The target was the CSD domain-containing protein.

Target sequence: MEEINALIGPSLGKSPTKQPKAKRKPGVVISFDANKGYGFIKGHGRSIFFHINECDEMDTVNIPVGERVSYEVGKDSSGKRCAVNVKSEAKR

Starting antibody Fv, numbered sequentially along each chain: VH: QVQLVQSGAEVKKPGASVKVSCKAFGYTFTDYRMHWVRQAPGQGLEWVGWIAVNGGYPNYAQKFQGRVTMTRDTSISTAYMELSRLRSDDTAVYYCARGKSPFYPEDGIDYWGQGTMVTVSS VL: DIQMTQSPSSVSASVGDRVTIACRASQSIDSSVNWYQQRPGKAPQLLIYAASELQSGVPSRFSGSGSGTDFTLTINSLQPEDFATYYCQQMDYDPGTFGGGTKLEIK

All structures and binding effects described here were computed, not measured.

## Round 1: VH 59 and 103

When it came to VH Asn59Pro with VH Phe103Leu, predicted binding got worse than in the starting design, which remained the parent. VH Asn59 had hydrogen-bonded to target Lys42, whereas proline, lacking a polar side chain, rested against target Ile30. The smaller leucine kept the phenylalanine's contacts with target Tyr38 and Phe49 but no longer reached Gly9 and Pro10. Either replacement could have caused the decline.

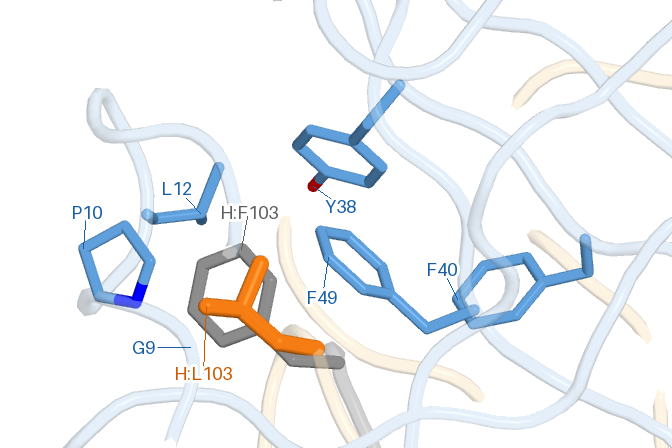
VH Phe103Leu, with the old side chain gray, the new one orange, and target residues including Gly9, Pro10, Tyr38 and Phe49 blue. In every panel, a dashed line is a polar contact in that particular model; the description keeps to bonds found in a majority of the models.

## Round 2: VL 94

The flag on VL Asp94Gly was a large predicted affinity loss. The aspartate had hydrogen-bonded to target Ser47 and, backbone to backbone, to target Gly45. The variant could not be placed reliably on the target. Glycine may have both removed a polar contact and loosened the loop that presented the backbone.

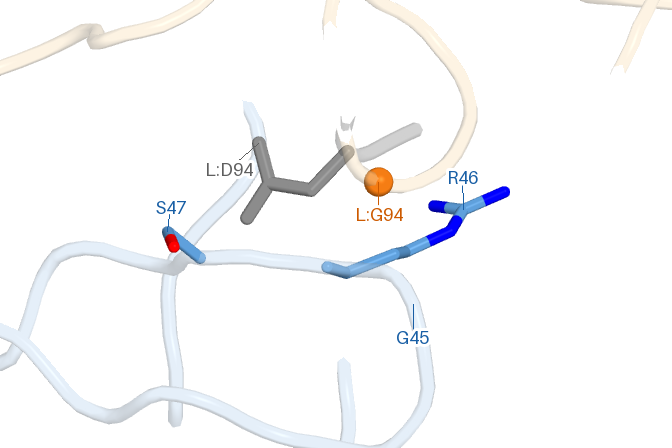
VL Asp94Gly, overlaid on the parent's pose beside target Gly45, Arg46 and Ser47.

## Round 3: VH 103 and VL 94

For VH Phe103Tyr with VL Asp94Glu, the predicted call was enhanced binding. Tyrosine kept an aromatic ring against target Tyr38 and Phe49, though contact with Gly9 and Pro10 lapsed. The longer glutamate preserved the bonds to target Gly45 and Ser47, and also lay against Ser47 and bonded to its backbone. Nearby, VL Asp92 gained a salt bridge to target Arg46. Both replacements were carried forward, their separate contributions unknown.

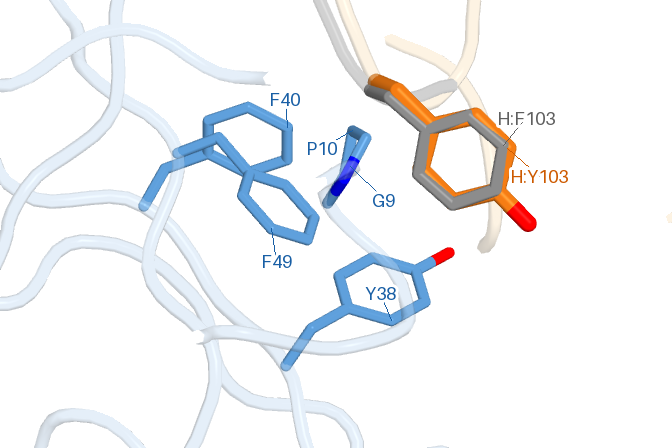
VH Phe103Tyr among target Gly9, Pro10, Tyr38, Phe40 and Phe49.

## Round 4: VH 50 and 107

With VH Trp50Lys and VH Asp107Glu, modelled affinity sank below the parent's. The tryptophan had covered target Ile30, while lysine only grazed target Ser47. Either acid at VH 107 formed a salt bridge with target Lys80, so the lost hydrophobic contact seemed the likelier cause, although it was not tested alone.

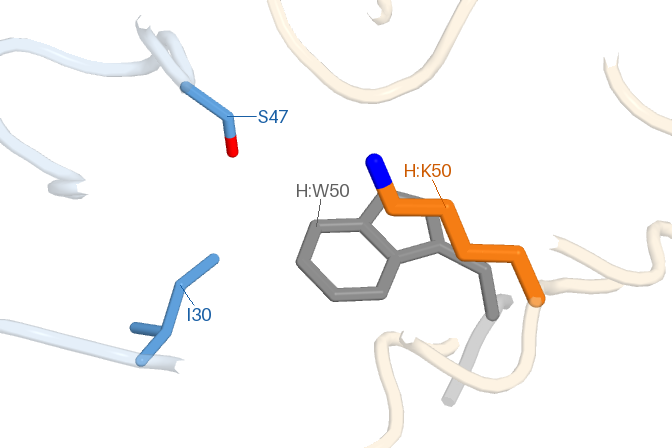
VH Trp50Lys near target Ile30 and Ser47.

## Round 5: VH 57

When it came to VH Tyr57Trp, predicted binding got better. Tyrosine had leaned on target Ile30 and Lys42. Tryptophan spread across target Val28, Ile30, Val65 and Gly66, and its backbone hydrogen-bonded to that of Ile30. The larger ring probably suited this mostly nonpolar patch. VH Asn54 and Asn59 also gained hydrogen bonds to target Asp33 and Ser47, respectively, and the variant became the parent.

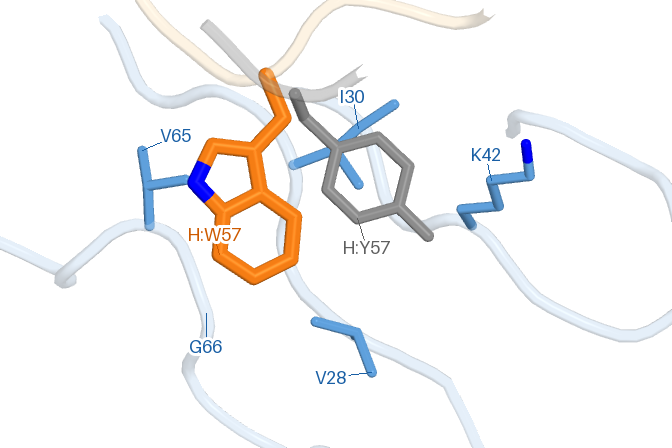
VH Tyr57Trp with target Val28, Ile30, Lys42, Val65 and Gly66.

## Round 6: VH 30 and 104

VH Thr30Arg with VH Tyr104Asp was flagged for a steep loss in computed affinity. VH Thr30 had made no consistent contact, but VH Tyr104 had hydrogen-bonded to target Asp76 and Ser78 and lain against Asp76 and Lys80. No dependable complex emerged. A short acid at 104 would plausibly give up the ring's packing and repel target Asp76, though the arginine could also have contributed.

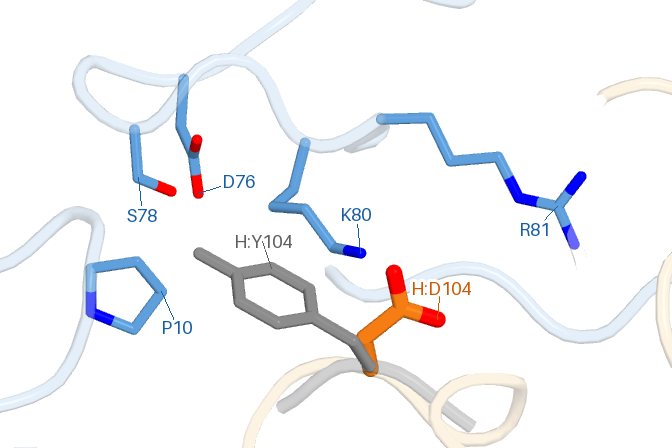
VH Tyr104Asp, overlaid on the parent's pose near target Pro10, Asp76, Ser78 and Lys80.

## Round 7: VH 52 and VL 94

The predicted call on VH Ala52Tyr with VL Glu94Asp was greatly reduced binding. Alanine had only brushed target Ser31, while tyrosine pressed against Ser31 and Phe40. At VL 94, aspartate kept the backbone bond to target Gly45 but lacked the Lys42 salt bridge and Ser47 hydrogen bond that glutamate made in this parent. VH Trp57 lost its bond to target Ile30 and its contact with Gly66, and VH Asn59 let go of target Ser47. The bulky tyrosine may have shifted the surrounding interface.

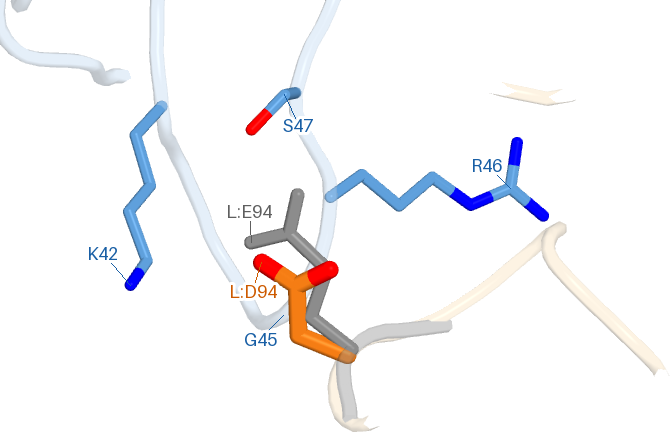
VL Glu94Asp beside target Lys42, Gly45, Arg46 and Ser47.

## Round 8: VH 52 and VL 94 again

With VH Ala52Ile and VL Glu94Asp, expected affinity rose above the parent's. Isoleucine nestled against target Ile30, Ser31 and Phe40, and this time VL Asp94 held both the Lys42 salt bridge and the Gly45 backbone bond. VH Arg33 gained a hydrogen bond to target Ser47. In exchange, VH Trp50 left target Ile30, and VH Trp57 lost its Val28 contact and Ile30 backbone bond.

This variant differed from the previous one only at VH 52, so the predictions clearly preferred isoleucine to tyrosine there, probably for its more compact fit. Both replacements entered the parent.

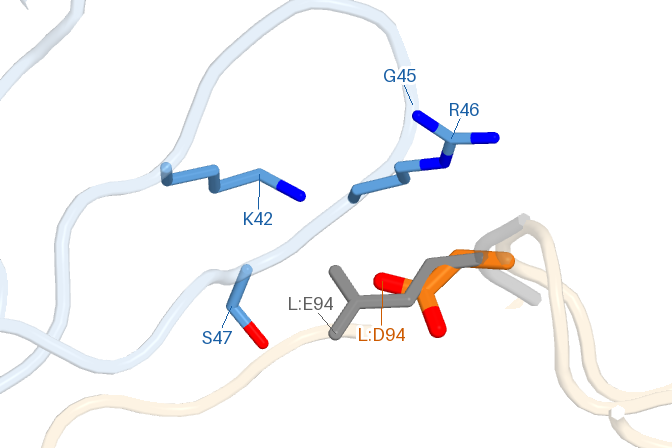
VL Glu94Asp with target Lys42, Gly45, Arg46 and Ser47.

## Round 9: VH 102 and VL 30

As for VH Pro102Ile with VL Asp30Tyr, predicted binding got much worse. The proline had sat at the edge of target Tyr38 and Phe40, and the aspartate had formed a salt bridge with target Arg81. The variant's placement was uncertain. Removing that charge, or proline's restraint on the CDR-H3 loop, could have been responsible.

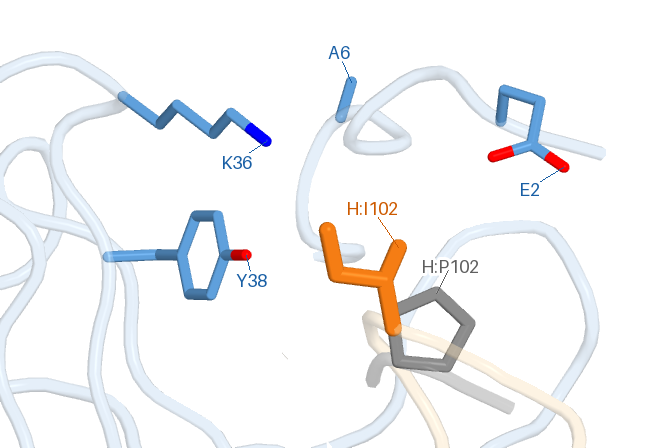
VH Pro102Ile with target Glu2, Ala6, Lys36 and Tyr38.

## Round 10: VH 53 and VL 94

The flag on VH Val53Arg with VL Asp94Leu was a large drop in modelled affinity. The valine had no lasting target contact, whereas the aspartate had engaged target Lys42 and Gly45. There was no trustworthy structure to inspect, but leucine could not have kept the salt bridge. Together with the glycine result, this suggested a preference for an acid at VL 94.

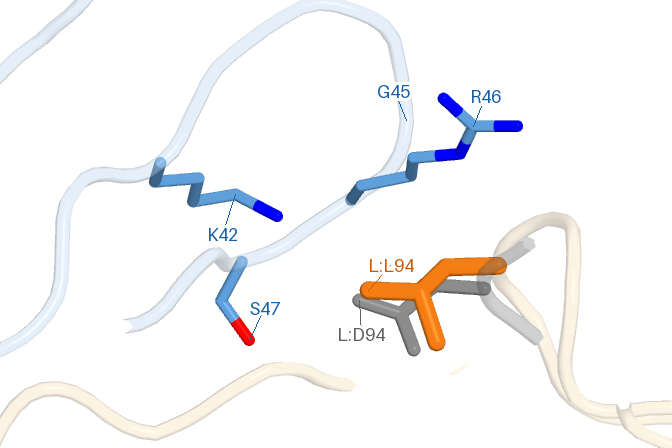
VL Asp94Leu, overlaid on the parent's pose beside target Lys42, Gly45, Arg46 and Ser47.

## Round 11: VH 57 and 104

For VH Trp57Leu with VH Tyr104Asp, the prediction was sharply reduced binding. The tryptophan had covered target Ile30 and Val65, while the tyrosine had lain against target Pro10 and Lys80 and bonded to Asp76. The model settled on no clear arrangement, perhaps because two broad rings were removed together. As in round 6, the cost of Tyr104Asp alone stayed unknown.

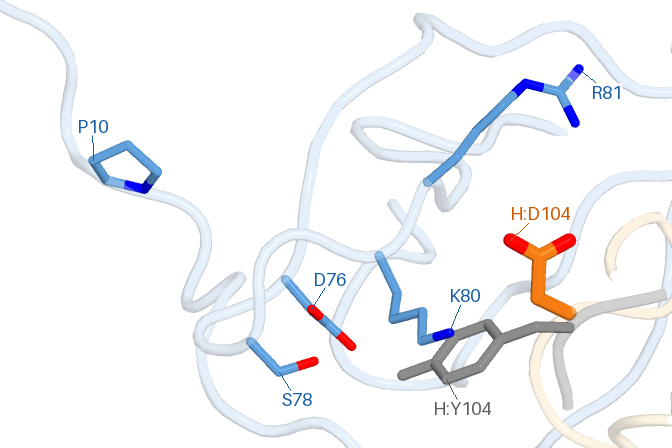
VH Tyr104Asp with target Pro10, Asp76, Ser78, Lys80 and Arg81.

## Round 12: VL 53

The VL Glu53Lys variant's predicted affinity stayed about level with the parent's. Neither side chain made sustained contact with the target, which probably explained why reversing the charge mattered so little. The replacement was not kept.

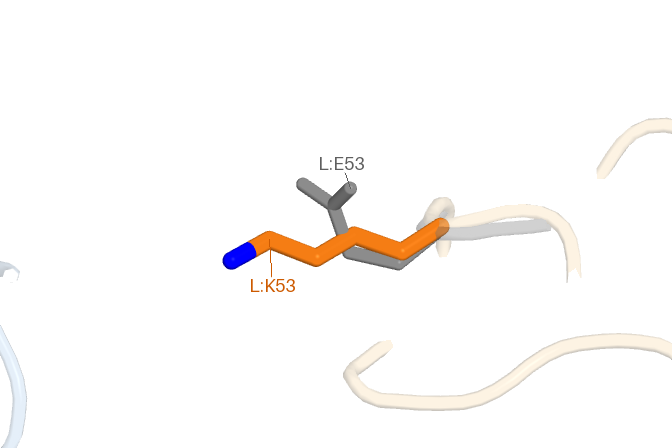
VL Glu53Lys, with no target residue close enough to be drawn.

## Round 13: VL 50 and 92

When it came to VL Ala50Glu with VL Asp92Gln, computed binding got far worse. Glutamate formed a salt bridge with target Lys80, which alanine had scarcely reached. However, VL Asp92 had made salt bridges to target Arg46 and Arg81, plus a backbone hydrogen bond to Arg46, and neutral glutamine merely skimmed both. The new ion pair apparently could not make up for those lost.

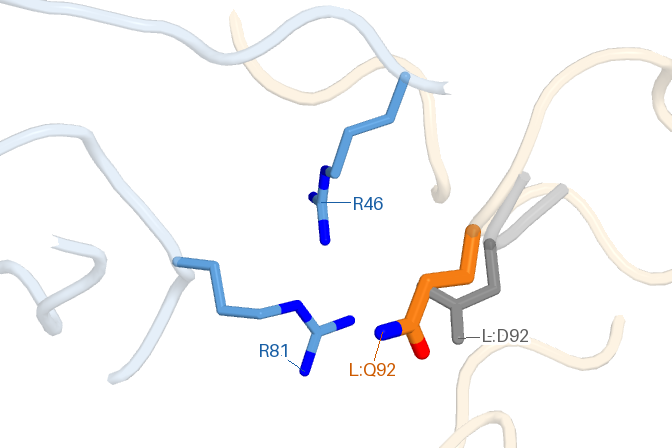
VL Asp92Gln beside target Arg46 and Arg81.

## Round 14: VH 59 and VL 92

VH Asn59Lys with VL Asp92Lys was flagged for a severe loss of predicted affinity. The asparagine had lightly touched target Lys42, and the aspartate had paired with target Arg46 and Arg81. No reliable binding mode was found. Both lysines would have faced positive target residues, making repulsion a reasonable explanation.

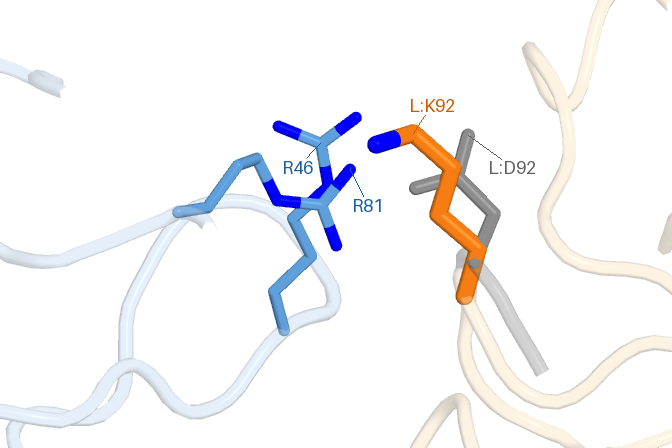
VL Asp92Lys, overlaid on the parent's pose beside target Arg46 and Arg81.

## Round 15: VH 32 and 103

The predicted call on VH Tyr32Ile with VH Tyr103Glu was much weaker binding. VH Tyr32 had no regular target partner, but in this parent VH Tyr103 lay against target Gly9, Pro10, Tyr38 and Phe49. The variant's position remained unresolved. A carboxylate probably suited that nonpolar surface poorly, although an indirect effect from VH 32 was also possible.

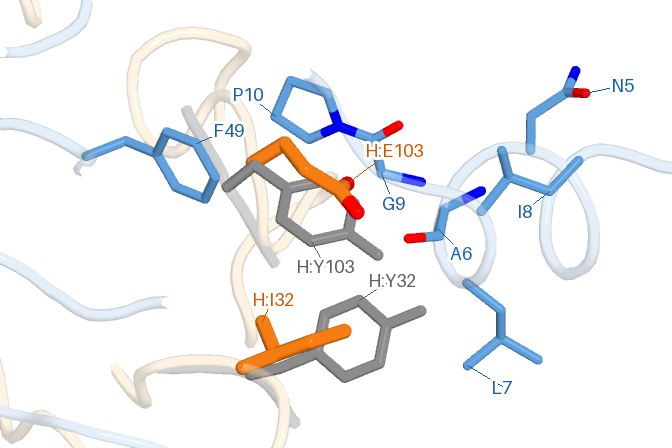
VH Tyr103Glu and Tyr32Ile, overlaid on the parent's pose with target residues including Ile8, Gly9, Pro10 and Phe49.

## What the predictions favored

The round 8 design ranked best overall, with predicted binding far better than the start's. It carried VH Ala52Ile, Tyr57Trp and Phe103Tyr, with VL 94 back at aspartate, and its interface was modelled with confidence.

Final design: VH: QVQLVQSGAEVKKPGASVKVSCKAFGYTFTDYRMHWVRQAPGQGLEWVGWIIVNGGWPNYAQKFQGRVTMTRDTSISTAYMELSRLRSDDTAVYYCARGKSPYYPEDGIDYWGQGTMVTVSS VL: DIQMTQSPSSVSASVGDRVTIACRASQSIDSSVNWYQQRPGKAPQLLIYAASELQSGVPSRFSGSGSGTDFTLTINSLQPEDFATYYCQQMDYDPGTFGGGTKLEIK

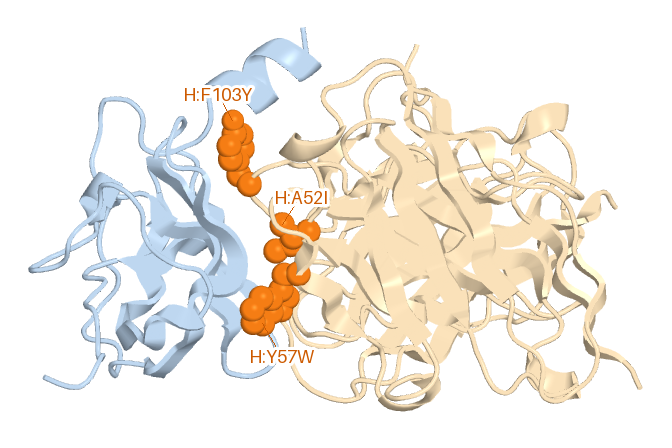
The final complex, with the target pale blue, the binder pale orange and the side chains that differ from the start as orange spheres.

On VH, the predictions favored well-fitted hydrophobic and aromatic side chains: isoleucine at 52 against target Ile30 and Phe40, tryptophan at 57 over target Ile30 and Val65, an aromatic ring at 103 against target Tyr38 and Phe49, and tyrosine at 104 beside target Asp76 and Lys80. The evidence was cleanest at 52 and 57, where variants differing by one residue could be compared.

Opposite the target's basic residues, they favored acids: VL Asp92 for Arg46 and Arg81, VL Asp30 for Arg81, VH Asp107 for Lys80, and aspartate or glutamate at VL 94 for Lys42, with its backbone bonded to Gly45. The choices to avoid, inferred mostly from paired replacements, were tyrosine at VH 52, acids in place of the rings at VH 103 and 104, lysine facing the target's basic or nonpolar patches, and loss of the acids at VL 30, 92 and 94.